Q: The target is the BRCT domain of DNA ligase from Anaplasma phagocytophilum, with this sequence: ETASPISGKTIVFTGVLEDMSRNEAAKYAETLGAKVGNTVTTKTDILVAGSNSGSKLDTARKLGIQVMNESEWKDLLKTVSNSE

The starting binder is a nanobody: EVQLVESGGGVVQPGGSLRLSCAASGFSISNLAMYWYRQAAGIERELIASISRHGNTRYVKSVKGRFTISRDNSENTMYLQMNSLRAEDTGLYYCAKLNVSSTGTEKRSSSAALYWGQGTLVTVSS

This is the structural model for those sequences.
Amino acid sequence: ETASPISGKTIVFTGVLEDMSRNEAAKYAETLGAKVGNTVTTKTDILVAGSNSGSKLDTARKLGIQVMNESEWKDLLKTVSNSE
Amino acid sequence: EVQLVESGGGVVQPGGSLRLSCAASGFSISNLAMYWYRQAAGIERELIASISRHGNTRYVKSVKGRFTISRDNSENTMYLQMNSLRAEDTGLYYCAKLNVSSTGTEKRSSSAALYWGQGTLVTVSS
């Protein structure tokens, strides 16, 4: 299994993604070795925020957690997608 | 403005040690995962080590047990301690971070998934 930049990282998805469901995004993340959480905590490494993101985005900003939009998430998937 | 500057490379004999540094400027590393990649001649860059914002580390098999990634957030610097070096470790070593905007789409100058510096050369030869 190929190492990826998100292996061992905790990721939370929030909001509406245009090109995939949050369940699909979570499955991609888990396949690449990430842990998907339901709430933003101090253990969260990355929040992937779609449109209409609400309180999870506010919490991530308060905790200083790196925020990735859907375009950036898709760019990351492109770097590893053919190795699945 | 955003910079990652690697240093500490050099020529070393097999079995030797080197410590690489990655100084960041224009941003803080304290909430980011950070990465080391290396590139041997004629080969694509490969991820060799990562460290999470909390200090959790991961390594590829070829370096596990010999290399140690660490971070010093107060100095805005990441390190790679390389022990028991082999000829196969020769290459350019790059530090990297995810190429994302912290507040949306501003400041992202490229669609590449990673941002990295110019690299520091490590040569292991007898």

Where does it sit on the target?

A: All structures and outcomes here are computed predictions, with no experimental check. Numbering runs sequentially along each chain, without an antibody scheme.

The site is mostly loops, around the target's Ala3 to Lys9, Thr42 to Asp45 and Gly64 to Met68, with a helix bearing Glu72 and Asp75 alongside. Of the nanobody's three binding loops, CDR1 meets target Pro5, Lys9, Gly64 and Gln66, CDR2 mainly covers the stretches around Lys9 and Thr42, and CDR3 reaches from Gln66 to the helix.

Q: Does Arg58Thr sacrifice binding strength?

A: No, predicted strength improves, and this mutant becomes the running best. In CDR2, Arg58 rests against target Ser7 and Gly8, whereas threonine only grazes that loop. The gains lie nearby: binder Asn56 hydrogen-bonds to the target's Gly8 backbone, the backbone of binder Arg53 bonds to target Asp45, and binder His54 leans on target Thr42. The shorter side chain may let CDR2 settle more closely.

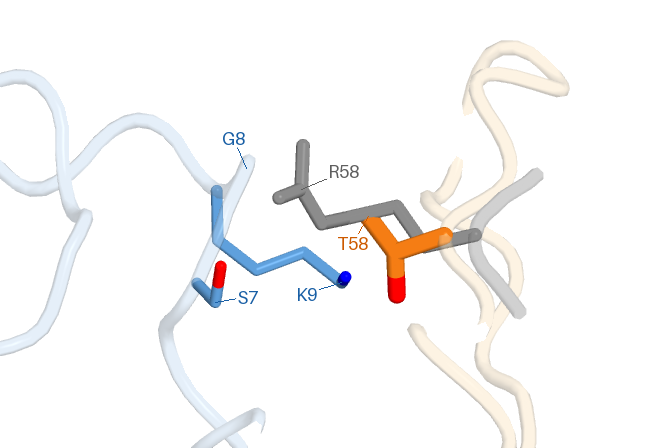
Arg58Thr beside target Ser7, Gly8 and Lys9, with the old side chain gray, the new one orange and target residues blue. In every panel, a dashed line is a polar contact in that particular model; the text counts only contacts that most of the models share.

Q: How does Leu32Ser stack up against the running best?

A: Behind it in predicted binding, so leucine stays. Leu32 in CDR1 lies against target Gln66. Serine hydrogen-bonds to that residue instead, but the pose shifts. Although binder Tyr37 gains a bond to target Thr79, binder Arg53 and Asn56 lose theirs to the target backbone at Leu63 and Gly8. Leucine's bulk probably helps hold the nanobody in position.

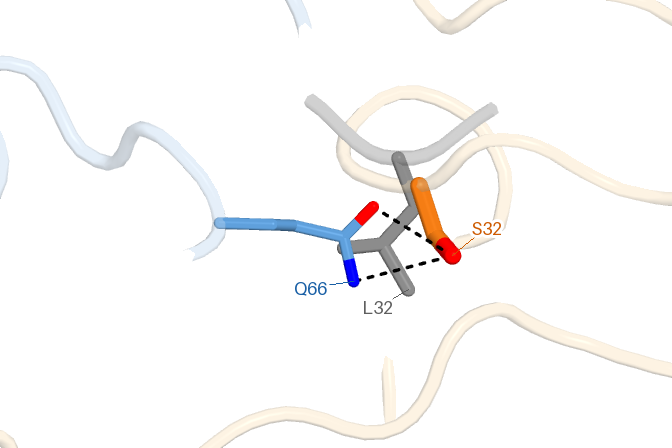
Leu32Ser beside target Gln66.

Q: After Ser50Glu, does binding go down?

A: Yes, predicted binding falls sharply, and the swap is dropped. Ser50 in CDR2 hydrogen-bonds to target Lys9. Glutamate makes that a salt bridge, but binder Ala33 and Ser52 lose their packing against the lysine, and binder Arg53 loses its bond to target Asp45. Pairing the charges seems to disturb a close fit around Lys9.

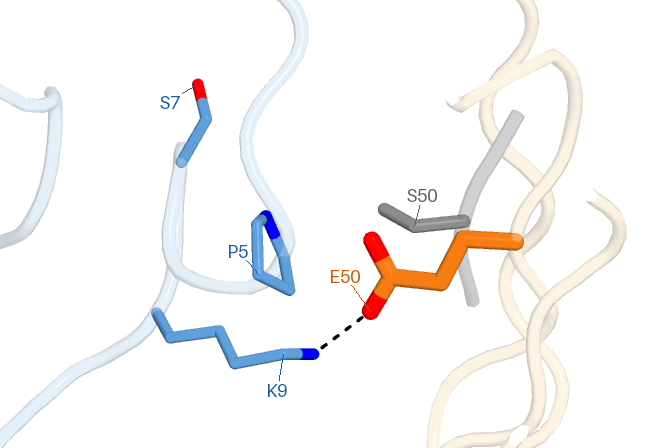
Ser50Glu with target Pro5, Ser7 and Lys9.

Q: What's the likely effect of Val100Trp?

A: A large predicted loss in binding, so valine remains. Val100 in CDR3 sits against target Met68 and Glu72. Tryptophan keeps those contacts and adds hydrogen bonds with target Gln66 and the Val67 backbone. However, binder Leu32 comes off Gln66, while binder Ser101 loses its backbone bond to Glu72 and binder Arg108 its packing there. The big ring apparently makes room at its neighbours' expense.

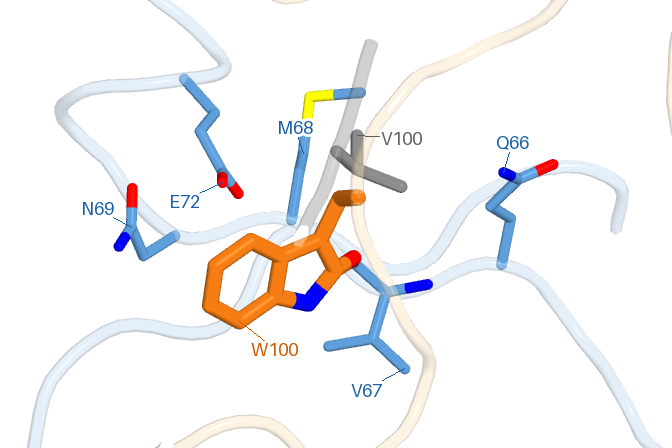
Val100Trp with target Gln66, Val67, Met68, Asn69 and Glu72.

Q: Would you expect Arg108Lys to destabilise the complex?

A: No, predicted stability stays about the same, and the running best keeps arginine. Arg108 in CDR3 touches target Glu72 and forms a salt bridge with Asp75. Lysine retains the charge but only brushes Glu72, which suggests that the bridge contributes little.

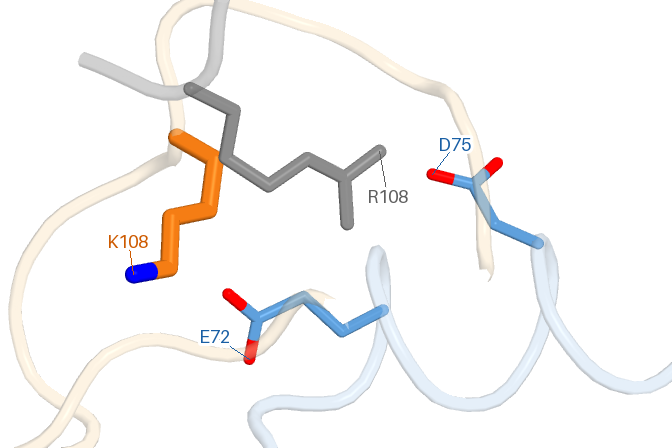
Arg108Lys with target Glu72 and Asp75.

Q: Does Ser111Ala cost any binding strength?

A: No, modelled strength is preserved, though the swap is not adopted. Ser111 in CDR3 has only a glancing contact with target Asp75, and alanine has no lasting contact, so the hydroxyl looks dispensable.

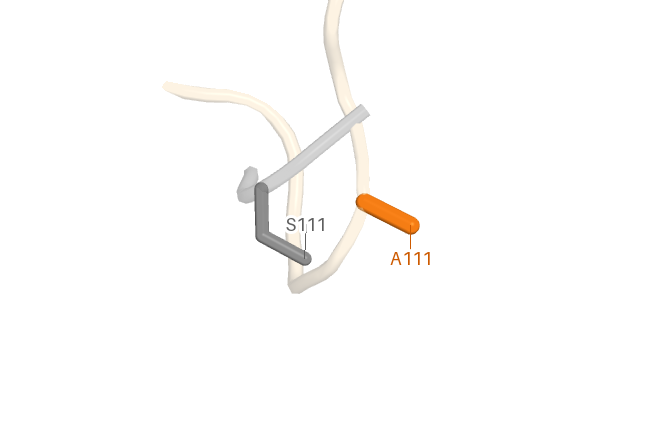
Ser111Ala, with the old binder overlaid on the new pose.

Q: How does Leu114Phe compare with the running best?

A: It comes out ahead in predicted binding and is carried forward. Leu114 in CDR3 has no stable hold on the target. Phenylalanine reaches target Pro5, Leu76 and Thr79, and binder Leu47 in the framework also closes onto Pro5. Covering this largely nonpolar patch with an aromatic ring plausibly outweighs two losses: binder Arg53's bond to target Asp45 and binder Leu98's contact with target Gln66.

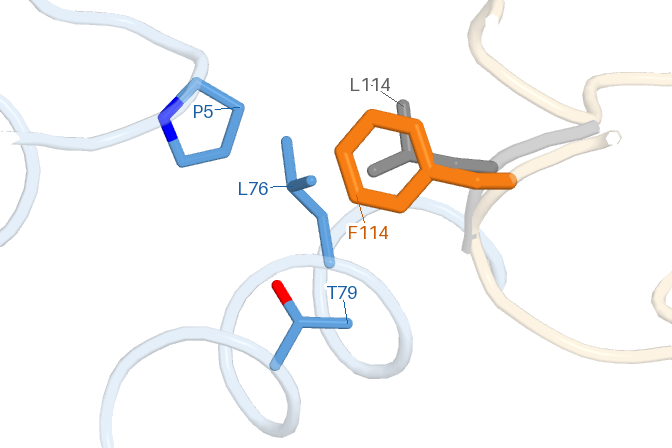
Leu114Phe with target Pro5, Leu76 and Thr79.

Q: Does binding drop after Ser109Lys?

A: No, it is predicted to stay level, and serine is retained. Neither residue at this CDR3 position steadily touches the target, so the added charge has no evident partner. Binder Leu98 regains contact with target Gln66, without apparent benefit.

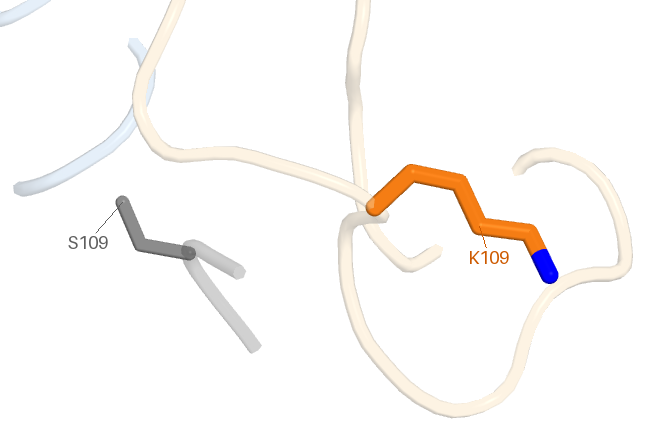
Ser109Lys, with the old binder superimposed on the new pose.

Q: What is Lys107Pro likely to do?

A: No real change in binding is expected, and the swap is set aside. Neither lysine nor proline engages the target from this part of CDR3, and the loop seems to tolerate proline's constrained backbone. Binder Arg53 recovers its bond to target Asp45.

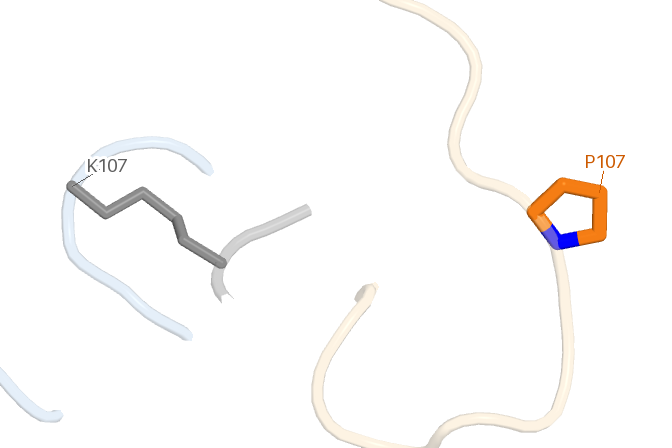
Lys107Pro, with the old binder laid over the new pose.

Q: Would Ile51Asp make the complex less stable?

A: No, computed stability is about the same, so isoleucine stays. Both residues at this CDR2 position merely skim target Lys9. Binder Arg53 and Thr58 gain hydrogen bonds to target Asp45 and Ser7, while binder Asn31 leaves target Gly64, and these changes may offset each other. Whether the nanobody folds as well with a charge here is a separate question.

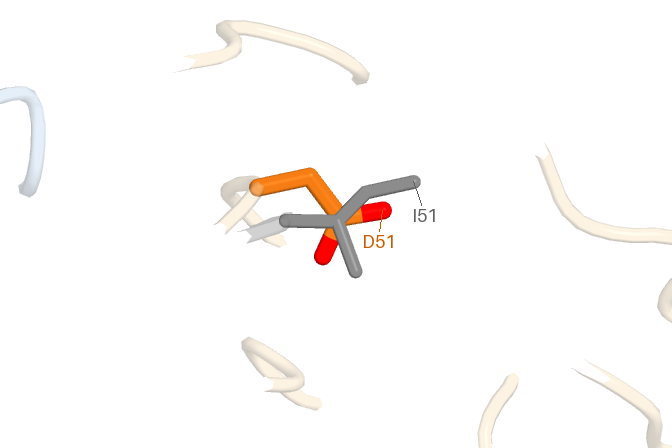
Ile51Asp, with no target residue near enough to draw.

Q: Does Ser50Asp sacrifice binding strength?

A: Yes, predicted strength falls, and serine is kept. Like glutamate, aspartate replaces the hydrogen bond to target Lys9 with a salt bridge, and binder Ala33 again loses contact with that lysine. Binder Ser52 holds on this time, which may explain the smaller penalty. Both acids point to a preference for a small, neutral partner here.

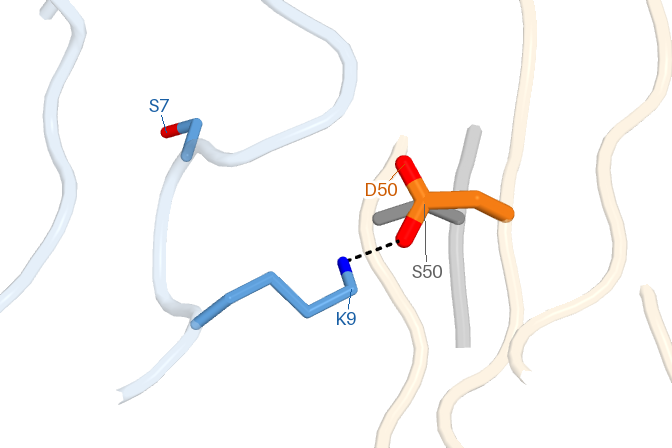
Ser50Asp with target Ser7 and Lys9.

Q: Where does Phe114Tyr stand against the running best?

A: Behind it in modelled binding, so phenylalanine remains. Of the target's Pro5, Leu76 and Thr79, tyrosine keeps only Leu76. Binder Asn31 also leaves target Gly64, although binder Arg53 regains its bond to target Asp45. The extra hydroxyl finds no hydrogen-bond partner on the target and probably keeps the ring from seating fully.

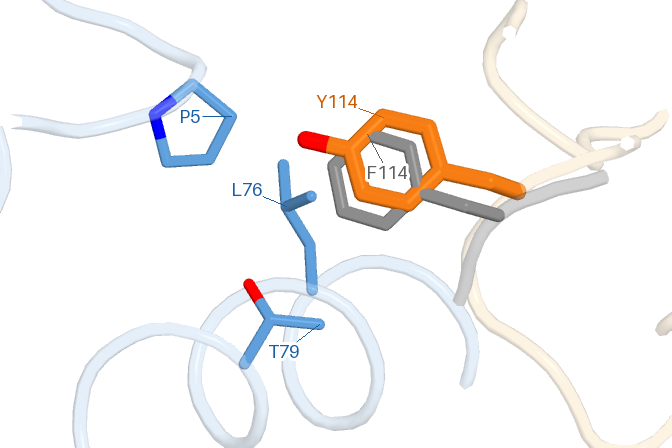
Phe114Tyr with target Pro5, Leu76 and Thr79.

Q: With Ser102Pro, does binding go down?

A: No, predicted binding holds level, and the running best is unchanged. Ser102 in CDR3 only grazes target Val67, and proline makes no persistent contact, so there is apparently little to lose.

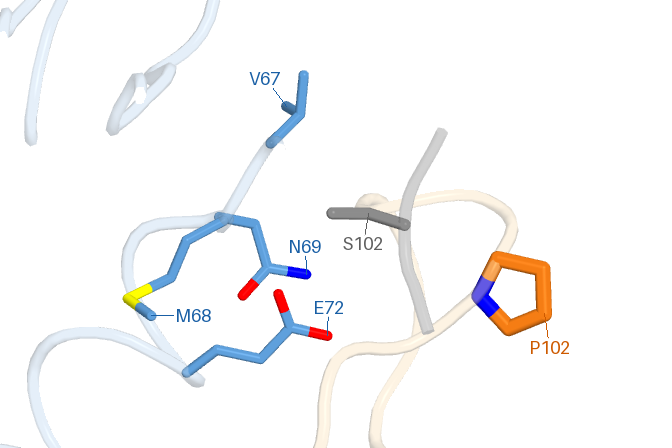
Ser102Pro with target Val67, Met68, Asn69 and Glu72.

Q: What's the likely effect of Gly104Trp?

A: No real change in predicted binding, so glycine stays. Gly104 in CDR3 scarcely reaches target Arg61, and tryptophan finds no steady contact. A large hydrophobic side chain presumably adds little unless it has a surface to cover.

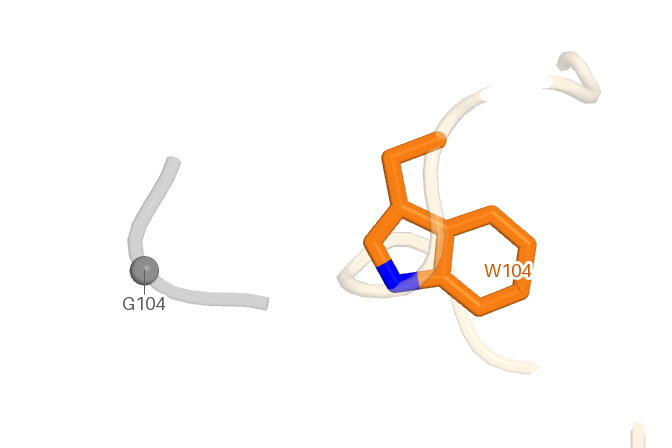
Gly104Trp, with the old binder overlaid on the new pose.

Q: Would you expect Lys107His to destabilise the complex?

A: No, stability is expected to stay much the same, and the swap is not kept. Like lysine and proline, histidine makes no lasting target contact here. Binder Arg53 again recovers its bond to target Asp45, suggesting that this bond alone decides little.

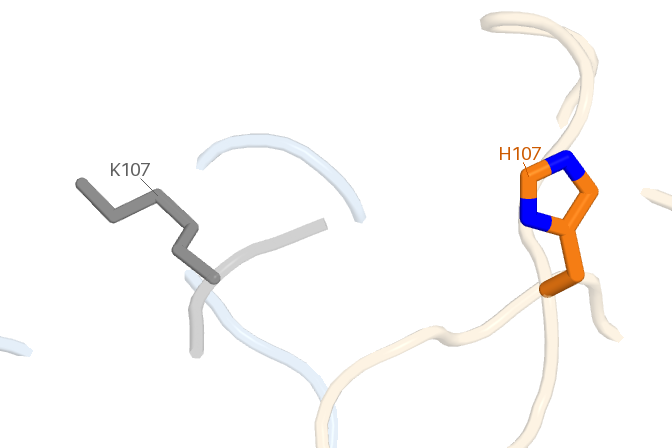
Lys107His, with the old binder superimposed on the new pose.

Q: Does Ala33Ile give up binding strength?

A: No, predicted strength improves, and this mutant becomes the running best. Ala33 in CDR1 touches only target Lys9. Isoleucine keeps that contact, extends to target Asp45 and Ile46, and bonds through its own backbone to target Gln66. Binder Thr58 also gains hydrogen bonds to target Lys9 and the Ser7 backbone, and binder Leu98 meets target Met68. The branched side chain seems to fill space that alanine leaves empty.

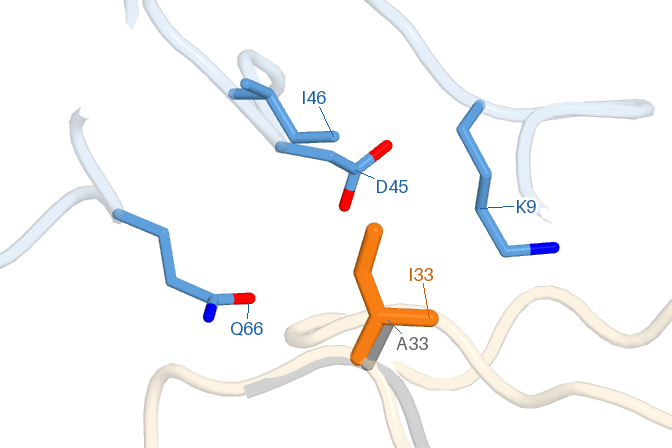
Ala33Ile with target Lys9, Asp45, Ile46 and Gln66.

Q: How does Ser52Phe stack up against the running best?

A: Far behind it in predicted binding, so serine stays. Ser52 in CDR2 lies against target Lys9. Phenylalanine touches both Lys9 and Asp45, but binder Ile33 loses Asp45, binder Asn31 leaves target Gly64, and binder Thr58 loses its bond to target Ser7. The ring probably crowds a region that is already filled.

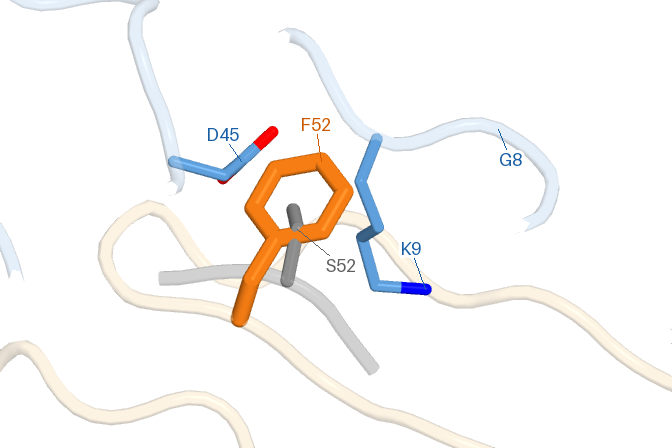
Ser52Phe with target Gly8, Lys9 and Asp45.

Q: Which design ranks highest overall?

A: Arg58Thr/Leu114Phe/Ala33Ile, which is far ahead of the start in predicted binding and has a confidently modelled interface. Its sequence is: EVQLVESGGGVVQPGGSLRLSCAASGFSISNLIMYWYRQAAGIERELIASISRHGNTTYVKSVKGRFTISRDNSENTMYLQMNSLRAEDTGLYYCAKLNVSSTGTEKRSSSAAFYWGQGTLVTVSS

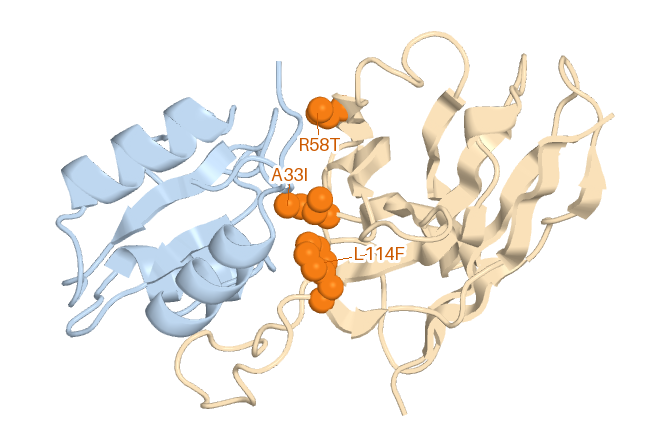
The final complex, with the target pale blue, the binder pale orange and the Arg58Thr/Leu114Phe/Ala33Ile side chains as orange spheres.

Q: What does this target want from a binder?

A: The predictions favor nonpolar side chains sized to their sites: isoleucine at binder position 33, against target Lys9, Asp45 and Ile46, and phenylalanine at 114, over target Pro5, Leu76 and Thr79. They also favor keeping binder Leu32 on target Gln66, and the compact binder Val100 on target Met68 and Glu72.

Around target Lys9, they favor small, neutral, polar residues, namely the binder's Ser50, Ser52 and Thr58. Binder Tyr35, Arg53 and Asn56 supply hydrogen bonds to the target backbone, though no swap tests them directly. The swaps at binder positions 51, 102, 104, 107, 108, 109 and 111 make little difference.

The choices to avoid in the binder are acids at 50, bulky rings at 52 or 100, serine at 32 and tyrosine at 114. In these models, a new salt bridge or a larger contact tends to be a poor trade when it dislodges the neighbouring residues.